Designing a nanobody against an SCP-like extracellular protein from Nostocales

A surface built from helices, strands and loops sets a binder two chemical tasks: covering greasy side chains, and finding new partners for the polar groups it strips of water. Here a nanobody faces both on an SCP-like extracellular protein from Nostocales. Every structure and outcome below is computed, and none comes from a binding measurement.

Target sequence: MILIFQFLGDCWFHLILFKQPLNNERFRAGLSLLRLNSKLIAAAQAHSNDMARHNRLSHTGSDGSLMVDRMRRYGYNYRWAGENIAYGQTSAQEVMQSWMNSAGHRQNILDPNFRDVGIAYAYGNTFYWTQNFGA

Starting nanobody: DVQLVESGGGLVQAGGSLGLSCAASGTSIIGNYMGWYRQAPGKQREMVATSDRGGKLTYADSAKGRFTISRDNAKNTVYLQMNSLKPEDTAVYYCNYLDFRSPDSARAYWGQGTQVTVSS

A model of the two together, with the target as the first chain:
């Protein structure tokens, strides 16, 4: 419903803007498209909040957790897992561009084993971004 | 391609000991997170022990004082020594490797698992 898109807030549009450019890159590479997953979004949001609260870019949360621990905490039963993080970018388009221009981050985005994705951000001394992949 | 192969599982009596091995290929364990997780029937997979990039060890409360994670970098192998085993330790044990493809990109790999059964 087009009218629903116009009245939802930035969060819904943010998720759509991330998913579509990511899946365009996967389509060009001949890969299956990723689905947004609410559990991965929650895990990504929790980690973005933690990094922003501590003004620190790290895969390790302040509680010592790794991405796989956070995914489990939010109920995502993974066989495959991946994580991209970033800070400083001020839009979904900018962070997606930065990730695609980085070989390590691109490898996660184009990994043929993933089926699900969650993306979130939080503001601290700058924006902190988390992209979690699963299958 | 990264592969992790667990071995050393089996049947053991309560109070006994068992040593698990995880041989990695297609990557180096040096400077990377390694871990052991387990999954009992009908339960979610849980962390047992991890060794971070700097060699810091972390254990689940259920494993502290009984289990020891270690590495042999020359053999590209991670170990889990399990002592004072209880029937509650019965599970499939999985080796976990966290590849930091760059400082801000990571990917997890799992082995196929090895069954540990502790009889009373």
């Amino acid at each position: 419903m087009i009218l629903i898109f116009q009245f939802l807030g930035d969060c819904w549009f943010h998720l759509i803007l991330f998913k579509q450019p990511l899946n365009n890159e996967r389509f060009r590479a001949g890969l299956s498209l990723l689905r947004l997953n609410s559990k991965l979004i929650a895990a990504a949001q929790a980690h973005s909040n933690d990094m922003a609260r501590h003004n620190r870019l790290s895969h390790t949360g302040s509680d010592g957790s790794l991405m796989v621990d956070r995914m489990r905490r939010y109920g995502y039963n993974y066989r495959w897992a991946g994580e991209n993080i970033a800070y400083g970018q001020t839009s979904a388009q900018e962070v997606m561009q930065s990730w695609m221009n980085s070989a390590g981050h691109r490898q996660n985005i184009l990994d043929p084993n993933f089926r699900d994705v969650g993306i979130a951000y939080a503001y601290g001394n700058t924006f902190y971004w988390t992209q979690n992949f699963g299958a | 391609d990264v592969q992790l192969v667990e071995s050393g599982g089996g049947l053991v009596q309560a109070g006994g000991s068992l040593g698990l091995s995880c041989a990695a290929s297609g990557t180096s364990i040096i400077g990377n997170y390694m871990g052991w997780y387990r999954q009992a029937p009908g339960k979610q997979r849980e962390m047992v022990a991890t060794s971070d990039r700097g060699g810091k060890l972390t254990y689940a409360d259920s494993a502290k004082g009984r289990f020891t994670i270690s590495r042999d970098n020359a053999k590209n192998t991670v170990y889990l020594q399990m002592n004072s085993l209880k029937p509650e330790d019965t599970a499939v044990y999985y080796c976990n490797y966290l590849d930091f493809r760059s400082p801000d990109s990571a990917r997890a790999y799992w082995g196929q698992g090895t069954q540990v059964t502790v009889s009373s």

Residues are numbered sequentially along each chain, without an antibody numbering scheme. All mutations are in the binder, and each mutant is compared with the parent, the best design so far. The first parent is the starting nanobody, which has no reliably modelled placement on the target.

1. Can the R101I, D104S mutant out-bind the parent? Prediction: yes, it can. The binder's CDR3 loop now takes a defined position. Its Ser104 lies against target Ile85, pairs with it backbone to backbone, and hydrogen bonds to target His105 through both side chain and backbone. Binder Ile101 only grazes target Gly104, Gln107 and Asn108. A small, neutral hydroxyl is probably easier to bury than a carboxylate, though either mutation could be responsible. This mutant becomes the parent.

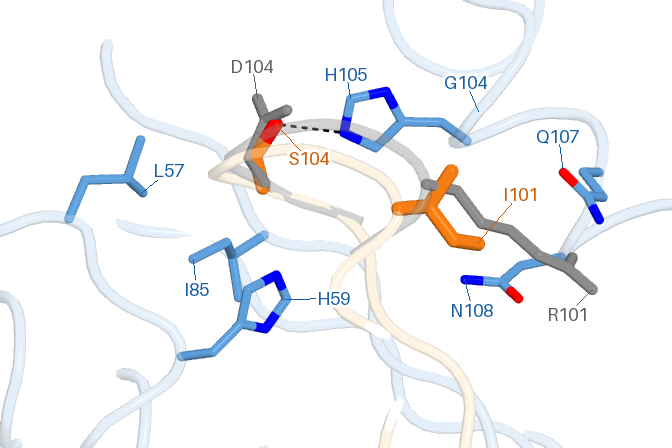
D104S and R101I near target Ile85, His105 and Gln107, with old side chains gray, new ones orange and target residues blue. Here and below, any dashes link polar atoms that lie close in one sampled model; the description keeps to bonds found in a majority of the models.

2. How do S102Y and S105R affect complex formation? Prediction: it is strongly disfavoured. In the parent, binder Ser102 brushes target His59 and His105, while binder Ser105 rests against that His105 and makes a backbone hydrogen bond to His59. The mutant cannot be placed with confidence, perhaps because the larger side chains crowd these histidines.

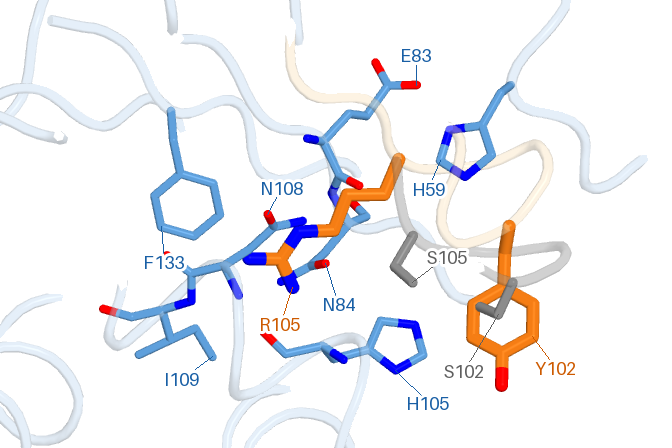
S105R and S102Y, laid onto the parent's pose, near target His59, Glu83 and His105.

3. Which word fits binding by the L98F, A106L, A108G mutant, stronger or weaker? Prediction: much weaker. In the parent's CDR3, Leu98 touches target Leu66, Ala106 touches target His59, and Ala106 and Ala108 pair with the backbone of target Glu83 and Ala81, like a neighbouring strand. The mutant has no dependable pose, and these contacts do not reveal why.

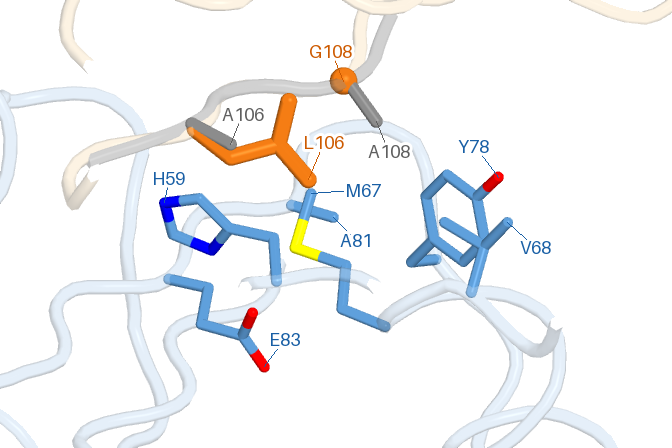
A106L and A108G near target His59, Met67, Ala81 and Glu83.

4. What happens to affinity when S104Q and A108R are introduced? Prediction: it falls sharply, and the placement becomes uncertain. Both replace small binder residues whose backbones bond to the target, at Ile85 and Ala81. Such close pairing may leave little room for long side chains, and glutamine also removes the hydroxyl that reaches target His105.

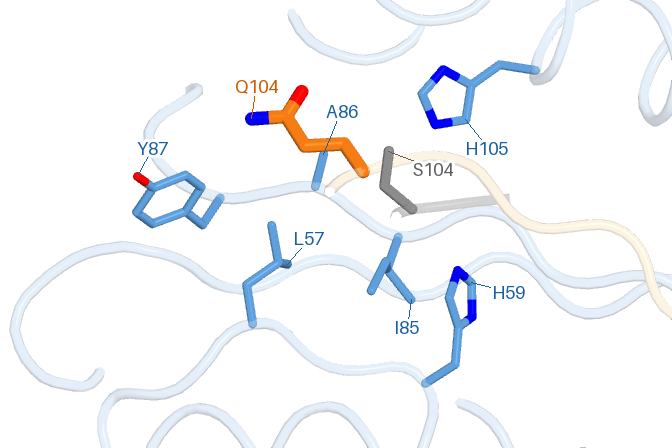
S104Q near target His59, Ile85 and His105.

5. If we make F100I, S104Q and Y109L, do we lose affinity? Prediction: yes, affinity falls. The parent's Phe100 lies against target His59 and Leu66, and its Tyr109 against target Trp80. Branched side chains stay greasy but lack those flat rings, and the Ser104 hydroxyl is gone again. Any of these could explain why no clear pose emerges.

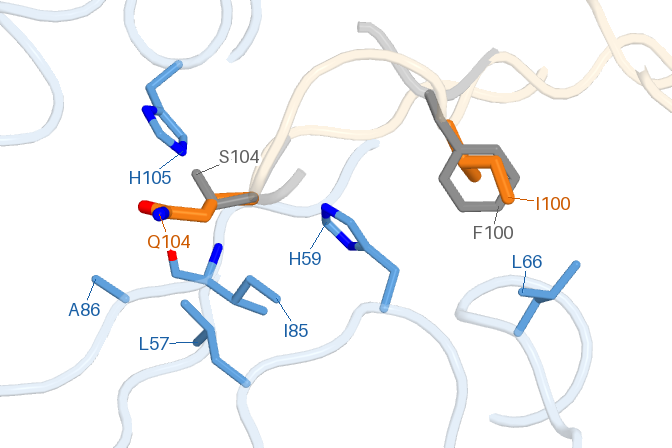
S104Q and F100I near target His59, Leu66, Ile85 and His105.

6. Can the L98S, P103H, R107W mutant out-bind the parent? Prediction: no, it falls far short, with no trustworthy placement. Binder Arg107 forms a salt bridge with target Asp111 and a hydrogen bond with target Asn108, and tryptophan cannot supply the charge. Serine also removes the binder's greasy cover over target Leu66. Binder Pro103 only skims target His59 and Ile85, but may help shape the loop.

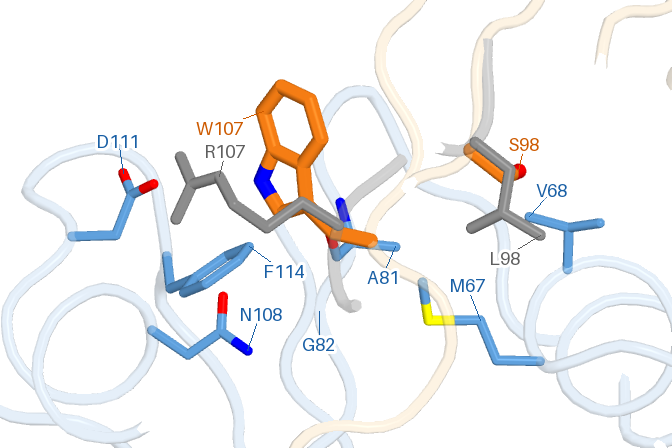
R107W and L98S, laid onto the parent's pose, near target Met67, Asn108 and Asp111.

7. How do S104P, S105W and R107K affect complex formation? Prediction: it is strongly disfavoured, and the pose is unresolved. Proline lacks both the backbone NH and the hydroxyl of binder Ser104, which bonds to target Ile85 and His105. Tryptophan adds bulk beside that histidine. Lysine keeps the charge facing target Asp111, but in this company we cannot tell whether it could replace arginine.

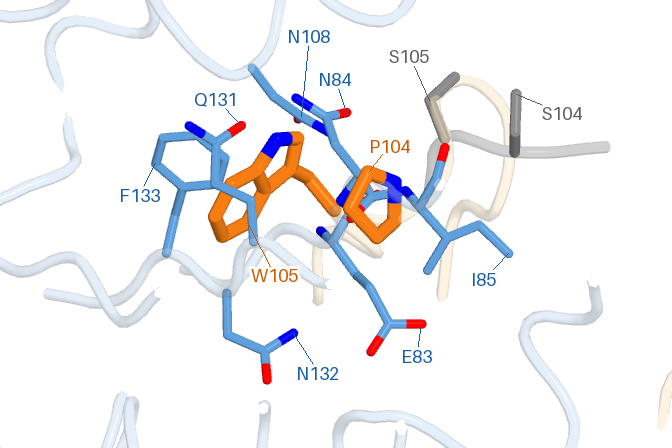
S105W and S104P, laid onto the parent's pose, near target Glu83, Asn84 and Ile85.

8. Is binding by the Y33H, R107Y, Y109E mutant stronger or weaker? Prediction: much weaker, with no settled pose. The parent's Tyr33, in CDR1, touches target Leu66, and its Tyr109 touches target Trp80. Histidine and glutamate offer less nonpolar surface to these greasy partners, while R107Y gives up the salt bridge to target Asp111. All three may contribute.

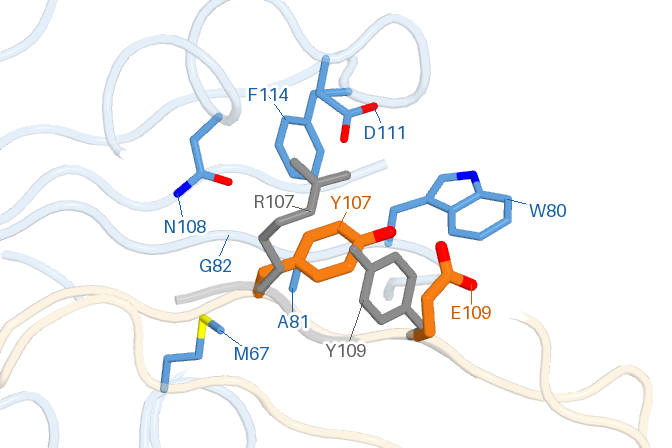
R107Y and Y109E, laid onto the parent's pose, near target Trp80, Asn108 and Asp111.

9. What happens to affinity with Y33F, S104W and S105Q? Prediction: it drops steeply, and the complex is poorly defined. Phenylalanine preserves the ring that meets target Leu66, so suspicion falls more on the two binder serines. They sit close to target Ile85, His59 and His105, where larger residues could disrupt the hydrogen bonds.

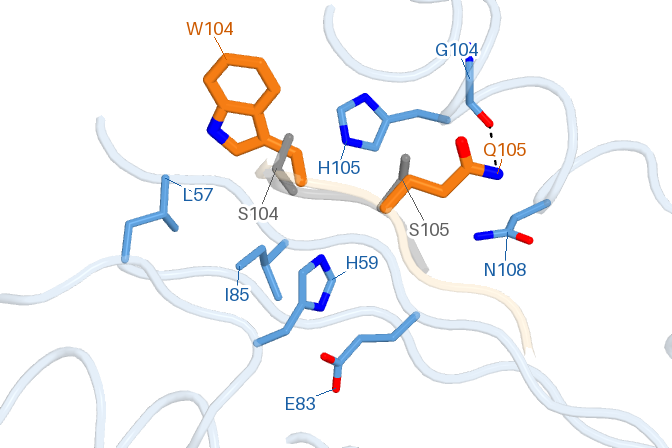
S104W and S105Q near target His59, Ile85 and His105.

10. If we make I101L and S102Q, do we lose affinity? Prediction: yes, a great deal, along with any reliable pose. Binder Ile101 and Ser102 make only glancing contacts around target Gly104 and His105, so lost contacts hardly explain this. A change in the loop's preferred shape is one possibility.

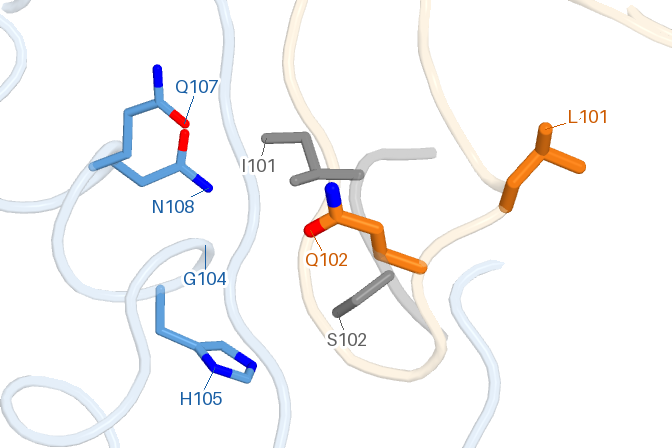
S102Q and I101L near target Gly104, His105, Gln107 and Asn108.

11. Can the S104Y, A108Q, Y109M mutant out-bind the parent? Prediction: no, it falls well short and has no convincing placement. Tyrosine keeps a hydroxyl but holds it much farther out than the serine that bonds to target His105. Glutamine enlarges the binder residue paired with target Ala81, and methionine removes the ring beside target Trp80. The effects cannot be separated.

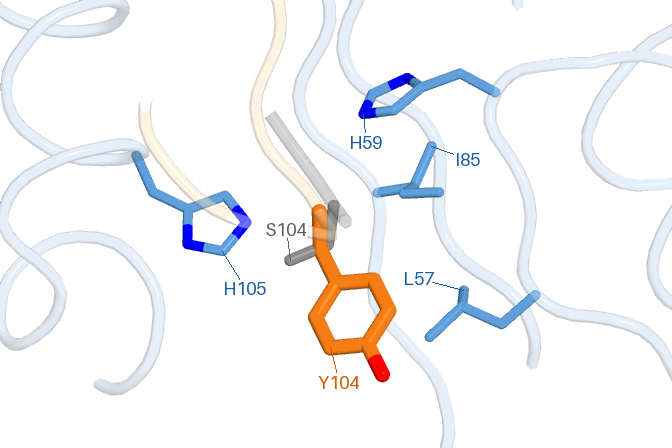
S104Y near target Leu57, His59, Ile85 and His105.

12. How do S104V and R107L affect complex formation? Prediction: it is strongly disfavoured, leaving the pose in doubt. Valine is fairly small, but its side chain cannot hydrogen bond to target His105, and leucine cannot pair with target Asp111. Greasy replacements seem a poor trade for these polar links.

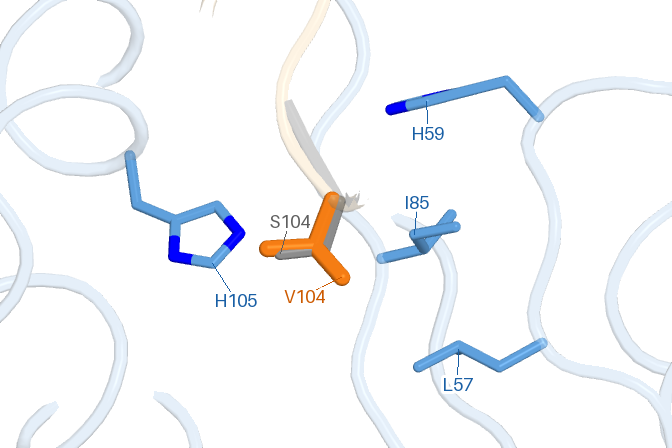
S104V near target His59, Ile85 and His105.

13. Is binding by the Y33F, N96K, R107H mutant stronger or weaker? Prediction: far weaker, again without a clear pose. Histidine is shorter than arginine and mostly neutral, so it probably cannot sustain the bridge to target Asp111. Lysine puts a charge where binder Asn96 brushes target Val68 and Tyr78. Y33F, beside target Leu66, looks milder but is not tested alone.

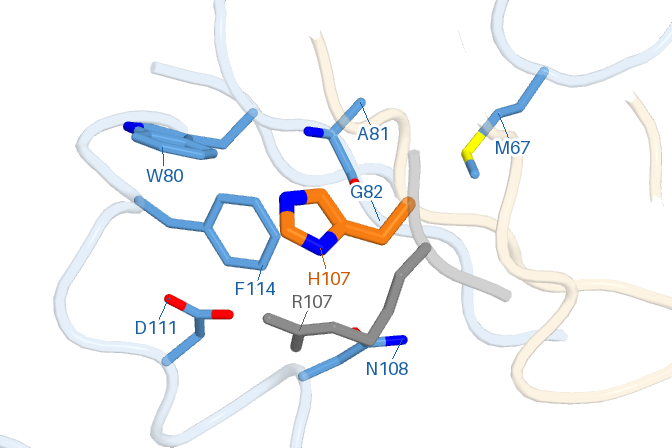
R107H, laid onto the parent's pose, near target Asn108, Asp111 and Phe114.

14. What happens to affinity when S102T, A106L and A108G are introduced? Prediction: it rises. Binder Leu106 keeps alanine's contacts with target His59, Glu83 and Asn108, and also reaches the greasy target Met67. Binder Gly108 still pairs with target Ala81, and binder Thr102 stays peripheral. The binder's Asn96, Leu98 and Trp110 gain contact with target Val68, while its Tyr37 leaves target Arg72. Better nonpolar coverage is a plausible cause, but A106L and A108G also appear in mutant 3, so their effect depends on their companions. This mutant becomes the parent.

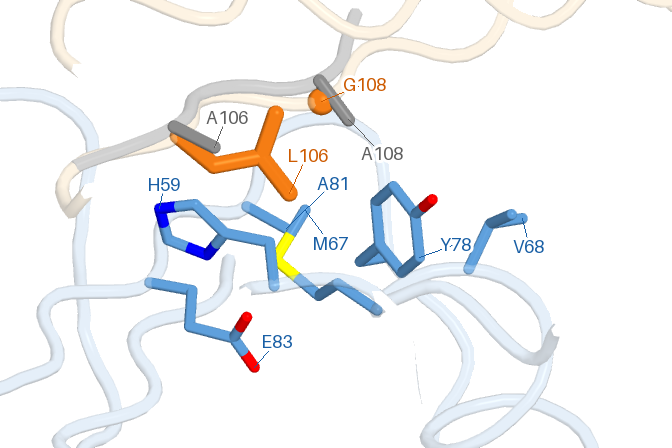
A106L and A108G near target His59, Met67, Val68 and Ala81.

15. If we make G54E, L98F and F100W, do we lose affinity? Prediction: yes, it falls sharply. Binder Phe98 adds target Met67 to leucine's contacts with Leu66 and Val68, while binder Trp100 keeps target Leu66 but loses His59. The binder's Ser104 and Ser105 gain hydrogen bonds, but its Asn96 and Trp110 leave target Val68, and Asn96 loses a hydrogen bond to target Tyr78. Position 54, in CDR2, has no lasting contact before or after. These mixed changes do not explain so large a drop.

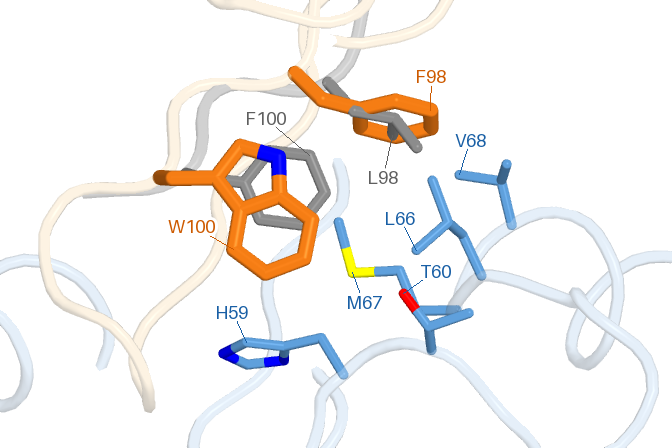
L98F and F100W near target His59, Leu66, Met67 and Val68.

16. Can the N32R, L98F, F100W mutant out-bind the parent? Prediction: yes, it can. The two new rings make the same contacts as in mutant 15. In the binder's framework, Tyr37 now meets target Val68, and Gln44 lies against target Arg72 and hydrogen bonds to its backbone. Binder Asn96 loses target Val68 and Tyr78, and binder Arg107 loses its bond to target Asn108. The contrast with mutant 15 comes from having N32R in place of G54E, yet position 32, in CDR1, has no lasting contact either. An indirect effect of charge or loop shape is possible. This mutant becomes the parent.

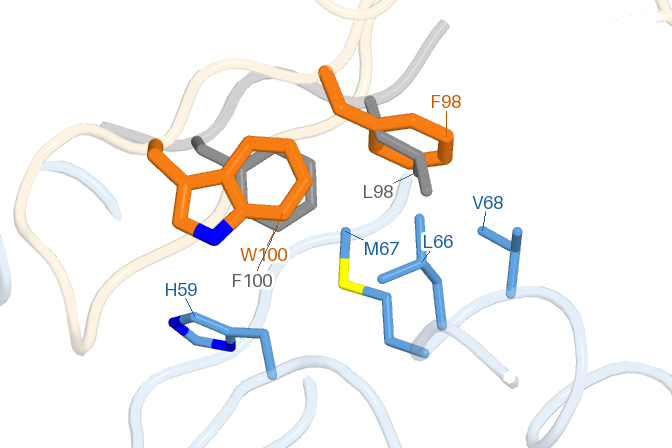
L98F and F100W near target His59, Leu66, Met67 and Val68.

17. How do F98Y, S104Y and R107T affect complex formation? Prediction: it is strongly disfavoured, and no reliable pose remains. F98Y brings a hydroxyl to the greasy target Leu66, Met67 and Val68. S104Y replaces the compact serine bonded to target His59, Ile85 and His105. R107T removes the salt bridge to target Asp111 and shortens the side chain lying against target Phe114. Each could be costly.

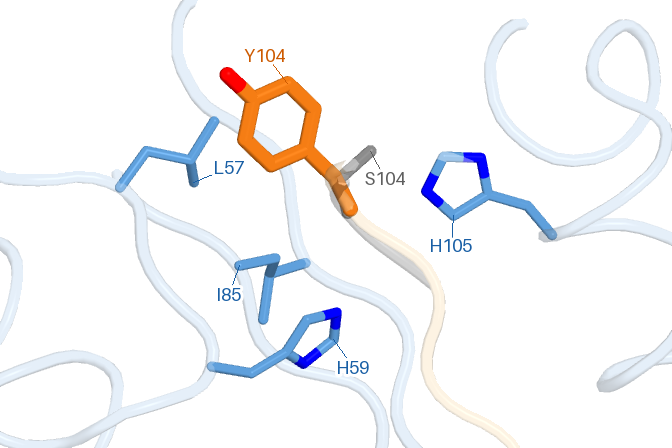
S104Y near target Leu57, His59, Ile85 and His105.

The best design overall is mutant 16, which carries N32R, L98F, F100W, R101I, S102T, D104S, A106L and A108G. It has a confidently modelled interface and is predicted to bind far better than the start.

Final nanobody: DVQLVESGGGLVQAGGSLGLSCAASGTSIIGRYMGWYRQAPGKQREMVATSDRGGKLTYADSAKGRFTISRDNAKNTVYLQMNSLKPEDTAVYYCNYFDWITPSSLRGYWGQGTQVTVSS

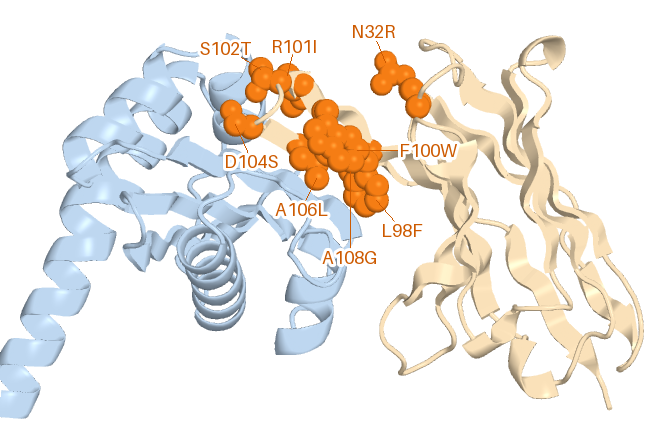
The whole final complex, with the target pale blue, the binder pale orange and side chains that differ from the start as orange spheres.

What does this target want? The predictions favor a CDR3 whose backbone pairs with target Ile85, Glu83 and Ala81 through binder positions 104, 106 and 108. They favor serines at 104 and 105 beside target His59 and His105, leucine at 106 reaching target Met67, a tiny residue at 108, and arginine at 107 facing target Asp111. The target's Leu66, Met67 and Val68 suit nonpolar cover from binder Tyr33, Tyr37, Phe98 and Trp100. Framework residues extend the interface, with binder Gln44 and Arg45 at target Arg72, and binder Trp110 against target Val68, Tyr78 and Trp80.

The predictions argue against long or bulky side chains at binder positions 102, 104, 105 and 108, against replacing Arg107 or Tyr109, and against adding polarity over the greasy patch. Because every mutant combines mutations, these preferences are inferences, and even positions away from the interface can change the predicted outcome.